A lysine, two places along a strand from a glutamate, is the landmark of this site on beta-L-arabinobiosidase (hypBA2) from Bifidobacterium longum subsp. longum. The binder is an antibody Fv.

Target sequence: TNVDSASKSTTNVAKDADVTGTTYAEKDTNYPAKNAVDGKTVMESFWGTKGSENKTDTLNIKFKDGKQKIDDIRLYFYQSSSSQTISGYAEPANYKLEYQKDDGTWAPIADQVRTPNYAGANYNRIQFTPVETTTIRVTFTPQAGMAVGVKEIEAYNT

Starting design: VH: QVQLVQSGAEVKKPGASVKVSCKAFGYTFTGHYLHWVRQAPGQGLEWVGWINPNSGDTNYAQKFQGRVTMTRDTSISTAYMELSRLRSDDTAVYYCARVRWGYDSFDIWGQGTMVTVSS VL: DIQMTQSPSSVSASVGDRVTIACRASQSISSYLNWYQQRPGKAPQLLIYAASSLQSGVPSRFSGSGSGTDFTLTINSLQPEDFATYYCQQSYYTPWTFGGGTKLEIK

A model of the two together, with the target as the first chain:
């Protein structure tokens, strides 16, 4: 019996989202942006920015089912460890969450409560005043000398 | 109450170093980045850099690279900024400021520390 | 680096007036634009974050607008305590940069 599916009260609307518009999606075919929305958080399935010369990189998430009401985002970062074969990844120094308004412009998500407050090494939960949107994007500033790996981004209406 | 309290004014000679402290009250010190911003007399605000108090990681404006060191002591919720090889144009009020998540704004500022560099 | 240009550099106005201060970024900063008030001899204080959101405790006579590159701060019905210098600041990416400031003088 699969307990994970039976125990959740909300749907992850970011799963299998359209990631077109992501700034470094196609330059590293081993770690493409689609890995951040494939529902896998326990595998080395991540979007990776190693090799990017951009000061920041943006992950763009257009929900497959159109406009959604969300109030809860979960971000899972990949970080390299002594036992990992993939090196040079650490959580970002900063990440910015935005949603697309009906007129096509972007706004920061308001009233964020982050757990932890700064970018946590693996799991991050961001709760906020609900927004209705088709698309979110997250812009990452890497730590000096490191790249950003995103294992998964999830979005819920809780 | 949430606040940042800085050390007192300093008078230094060119070539010396100064270390300014910033003690946090009323919030979880390691949960917010601290930035340092300075203001020369009669001038605008200039960003110096930031420290992540949890990890100790830092990022400095290019202008200060090699002369500034930002540190912290998490046991006493205190951040420090040390500026070396002081010049007369380093005369300024130095502020520490807390970054609020998600909006990336300076929601709490220290009272400022005047550093005067004169020969 | 992102350059922030504020105008005017100073304004002289009377109590009760409406004042508008402009801030322009050299490239798009989305809505990552903050406004600070600095009274003489005091540290800056956050007024507006995310271009248009009022910081807790800030009077409703203050408002912000704009996105992308062009932003404004508006003070409706100017009060004596509003005599200060106002700074815009982008937090889109480092180095975080400030506008040159606008000194508001009350006649």

All structures here are modeled, so read every effect on binding as a prediction rather than a measurement. Binder residues are labeled heavy or light, and numbering is sequential along each chain. Each step edits the template, meaning the best design so far.

## Step 1

Light S53R+Y92W+T94Y ranks far better and becomes the template. The start has no reliable pose, but now light R53 forms a salt bridge with target D111, light W92 lies against target K96, E98 and T139, and light Y94 rests on target T141. Broad rings plausibly suit the aliphatic parts of these strand residues, though no single edit can be credited.

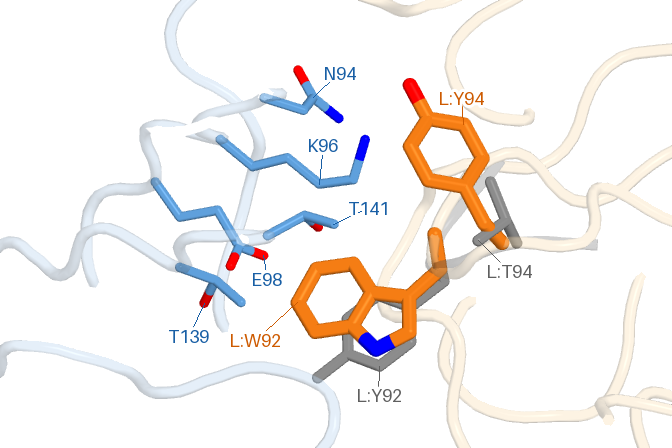
Light Y92W+T94Y near target K96, E98, T139 and T141, with old side chains gray, new ones orange and target residues blue. Only one of the repeated predictions is pictured each time, with dashes for its possible hydrogen bonds; the description keeps to bonds found in a majority of the models.

## Step 2

Heavy G31M+W101Q+G102Q with light Y32I ranks far worse, so the template stays. In it, heavy W101 leans on target R114 and N117, and light Y32 covers target K96, E98 and P108. The variant has no dependable pose. Losing two rings could explain that, as could crowding where the glycines were.

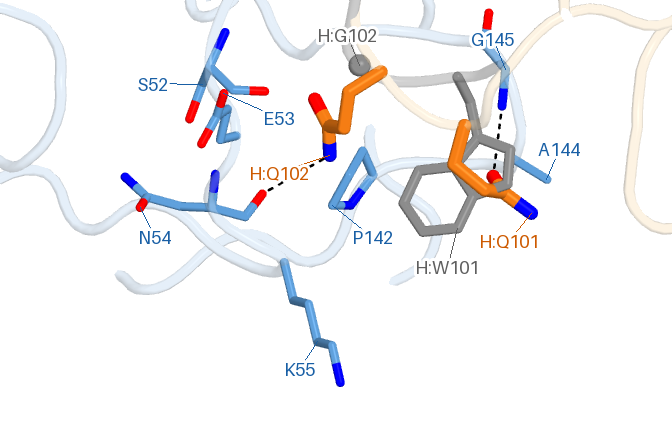
Heavy W101Q+G102Q, with the old binder laid onto the new pose, near target E53, K55 and P142.

## Step 3

Heavy T30F+H32S+W101T is predicted to destabilize the complex severely and is dropped. In the template, the heavy T30 backbone hydrogen-bonds to target Y118, heavy H32 grazes that loop, and heavy W101 meets target R114 and N117. Docking again becomes uncertain. Steps 2 and 3 both remove the heavy 101 ring, which is suggestive, but neither isolates it.

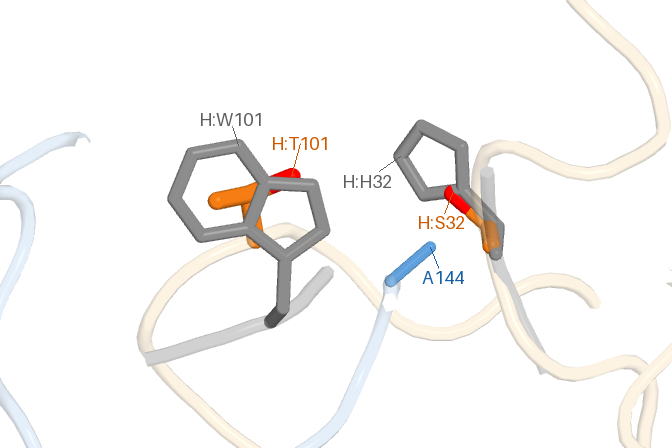
Heavy H32S+W101T near target A144, with the old binder overlaid on the new pose.

## Step 4

Heavy Y33G+D57N+S105A with light Q27E ranks better and is carried forward. Removing heavy Y33 costs a hydrogen bond to the target A93 backbone and packing against target Y118. Heavy W50 also leaves target A93, and none of the new residues holds a steady contact. The contacts don't explain this gain.

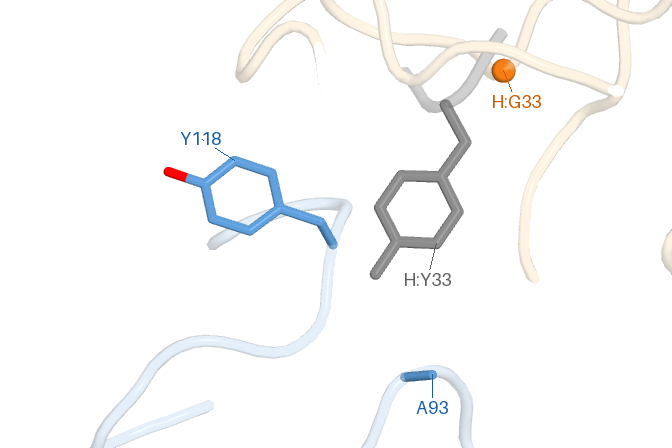
Heavy Y33G beside target A93 and Y118.

## Step 5

With heavy T30S+D104K, the design ranks far worse and is discarded. Heavy T30 has no steady contact in the template, whereas heavy D104 forms a salt bridge with target K96. Pointing one lysine at another is the likelier reason that no reliable pose remains.

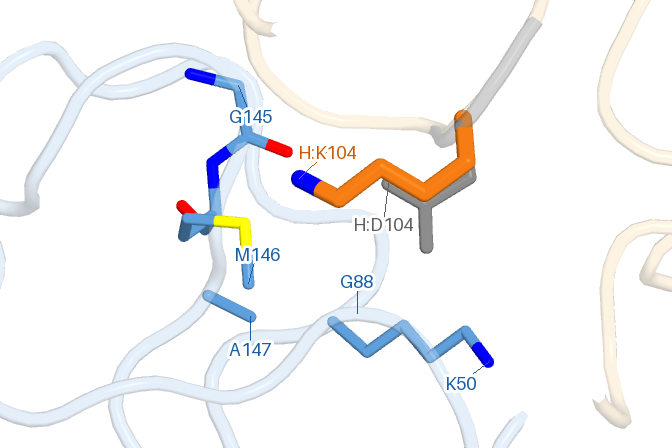
Heavy D104K, with the old binder placed on the new pose, near target K50, G88 and M146.

## Step 6

Heavy G33A with light W96Y is predicted to stabilize the complex, giving a new template. Light Y96 hydrogen-bonds to target K96, where the tryptophan has no steady contact; its hydroxyl offers the lysine an acceptor. Heavy A33 makes no lasting contact, yet heavy N52, N54 and S55 now engage target N117 and Y118, so either edit may contribute.

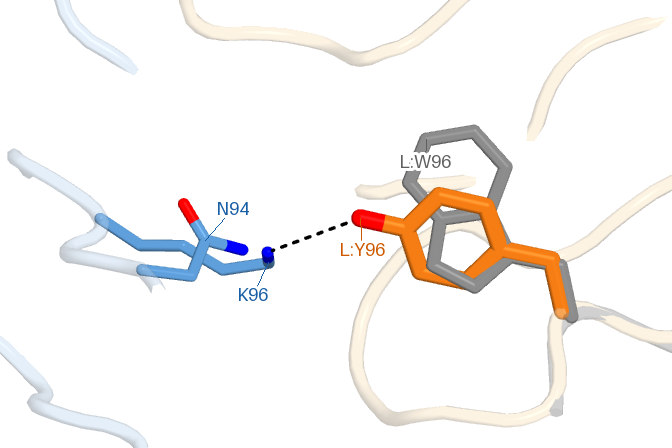
Light W96Y with target N94 and K96.

## Step 7

Light Y32W ranks worse, and the tyrosine stays. Both rings cover target K96, E98 and P108, but tryptophan trades a hydrogen bond to the target L97 backbone for one to target E98. Heavy-chain contacts also shift from target N117 to Y118. The tyrosine's size and hydroxyl probably fit this strand better.

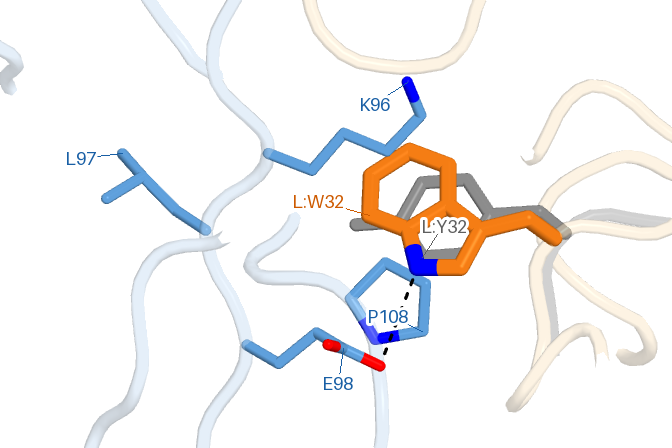
Light Y32W among target K96, L97, E98 and P108.

## Step 8

Light Y93T leaves the ranking about unchanged and is not kept. The tyrosine rests against target K55, T56 and T141, while threonine only brushes the first two. That packing seems dispensable, or is offset by new heavy-chain backbone bonds to target Y118.

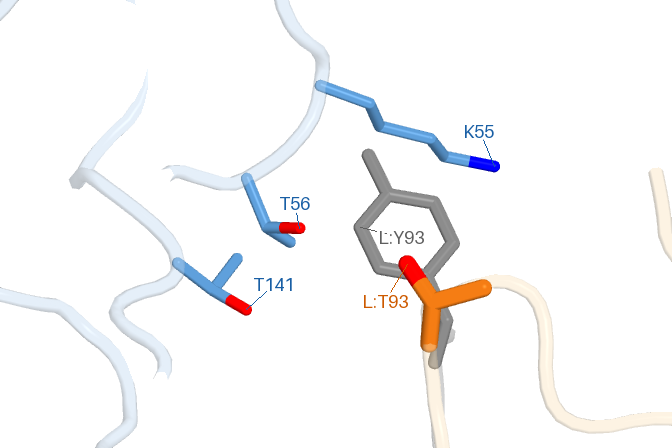
Light Y93T beside target K55, T56 and T141.

## Step 9

Heavy V99L+R100Y with light Y93T ranks about level with the template, which stays. Heavy R100's salt bridge to target D111 disappears, neither new heavy residue touches the target steadily, and light T93 just skims target T56. Heavy Y103 gains a hydrogen bond to the target I109 backbone, which may compensate.

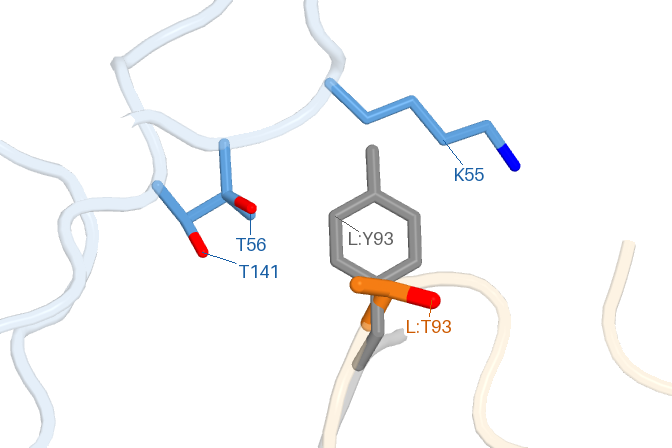
Light Y93T shown with target K55, T56 and T141.

## Step 10

Heavy N59I+R100Y with light Y93T ranks slightly better, and all three edits enter the template. Heavy I59, like the asparagine, only grazes target A93. The heavy R100 salt bridge again gives way to the heavy Y103 bond, and heavy N57 now hydrogen-bonds to target Q143. This differs from step 9 at both heavy 59 and 99, so any benefit from isoleucine is tentative and probably indirect.

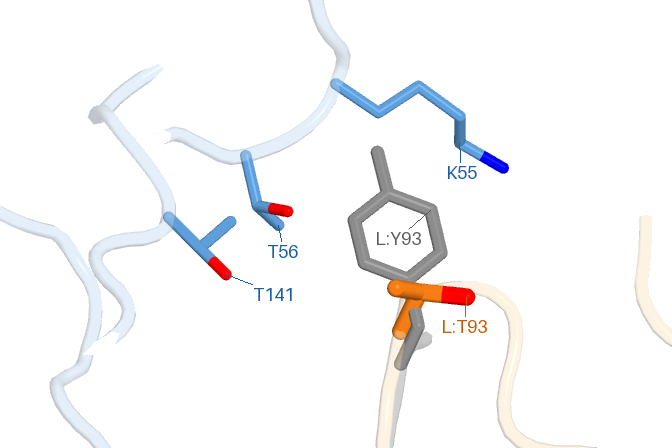
Target K55, T56 and T141 around light Y93T.

## Step 11

Heavy N54R+I59N+G102A is predicted to destabilize the complex and is set aside. Heavy R54 lies against target Y118 as the asparagine does, heavy N59 has no steady contact, and heavy A102 settles against target Q112. Elsewhere, heavy W101 leaves target Y118, light Y32 loses its bond to target L97, and light W92 leaves target E98. Those losses may outweigh the new loop contacts.

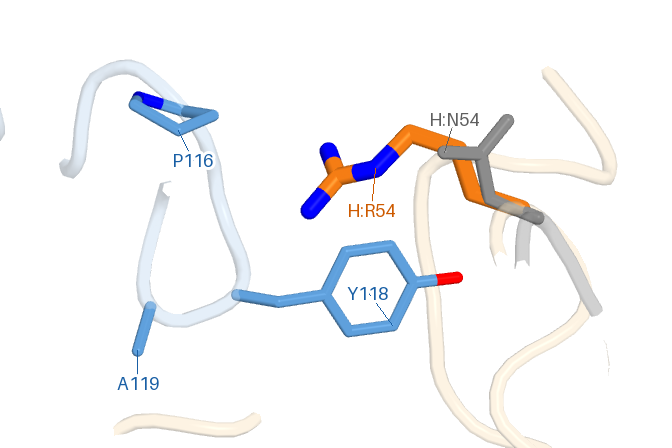
Heavy N54R near target P116, Y118 and A119.

## Step 12

Heavy H32Y+W101H+G102A ranks slightly better and takes over as the template. Glancing contacts become packing, with heavy Y32 against target N117 and heavy A102 against target Q112. Heavy H101 keeps the tryptophan's contacts with target N117 and Y118, suggesting that a smaller ring suffices.

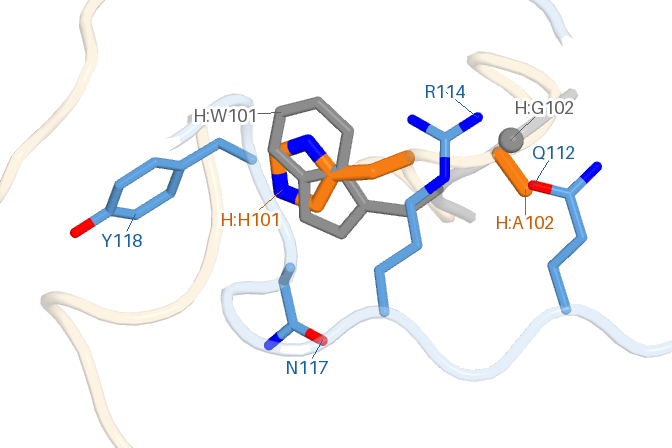
Heavy W101H+G102A with target Q112, R114, N117 and Y118.

## Step 13

Heavy A33F makes no appreciable difference to the ranking, so the template holds. Unlike alanine, phenylalanine reaches target Y118, but heavy N54 loses its hydrogen bond and packing there. This looks like an even exchange.

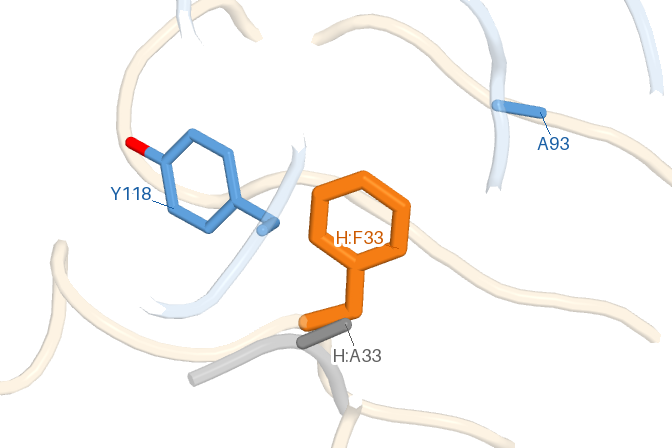
Heavy A33F beside target A93 and Y118.

## Step 14

Heavy A33F+I59N also ranks about the same and is not adopted. Heavy F33 again replaces heavy N54 against target Y118, while heavy N59 gives up faint contacts with target A93 and P142. Heavy 59 appears to matter little in this background.

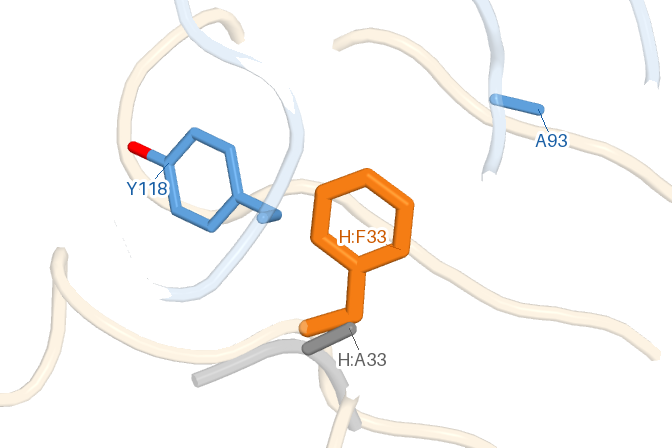
Target A93 and Y118 with heavy A33F.

## Step 15

Heavy A33F+V99I is predicted to stabilize the complex slightly and is kept. Heavy F33 makes the same exchange at target Y118. Comparison with step 13 points to heavy V99I for the small gain. Neither valine nor isoleucine contacts the target steadily, so the effect may come from packing beneath CDR-H3.

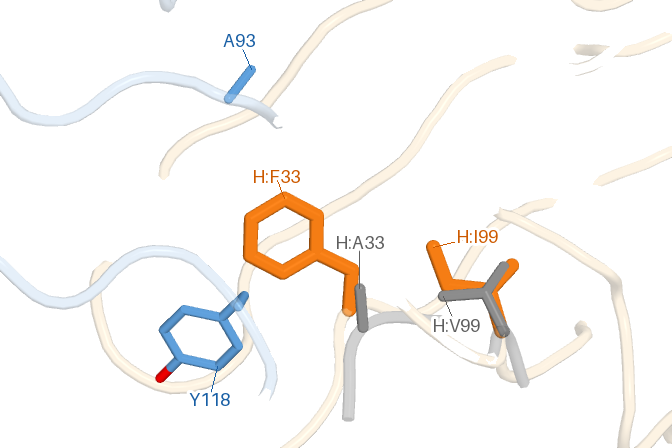
Heavy A33F+V99I near target A93 and Y118.

## The resulting design

Step 15 gives the best design overall, which ranks far better than the start and has a confidently predicted interface. It carries heavy H32Y+Y33F+D57N+N59I+V99I+R100Y+W101H+G102A+S105A and light Q27E+S53R+Y92W+Y93T+T94Y+W96Y.

Final sequence: VH: QVQLVQSGAEVKKPGASVKVSCKAFGYTFTGYFLHWVRQAPGQGLEWVGWINPNSGNTIYAQKFQGRVTMTRDTSISTAYMELSRLRSDDTAVYYCARIYHAYDAFDIWGQGTMVTVSS VL: DIQMTQSPSSVSASVGDRVTIACRASESISSYLNWYQQRPGKAPQLLIYAASRLQSGVPSRFSGSGSGTDFTLTINSLQPEDFATYYCQQSWTYPYTFGGGTKLEIK

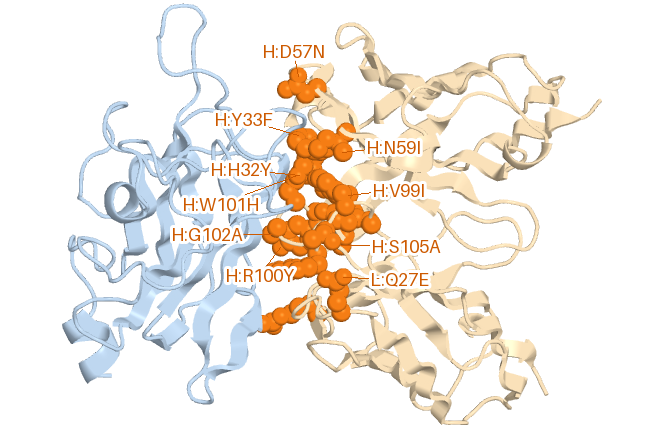
The whole final complex, with the target pale blue, the binder pale orange and side chains that differ from the start as orange spheres.

On the target's strands, the predictions favor aromatic cover with hydrogen-bonding partners. Light Y32 and W92 lie over target K96 and E98, the light S91 and W92 backbones bond to that lysine, and light Y94 meets target N94 and T141.

At the target's N117 and Y118 loop, they favor rings at heavy 32 and 101, while one at heavy 33 seems optional. Nearby, a small heavy A102 fits against target Q112, and heavy Y103 bonds to the backbone of target I109, D111 and Q112. Heavy R100 and light Y93 appear replaceable.

The clearest thing to avoid is tryptophan at light 32. On the evidence of combined edits, the predictions also disfavor a positive charge at heavy 104 and the loss of the ring at heavy 101 or light 32.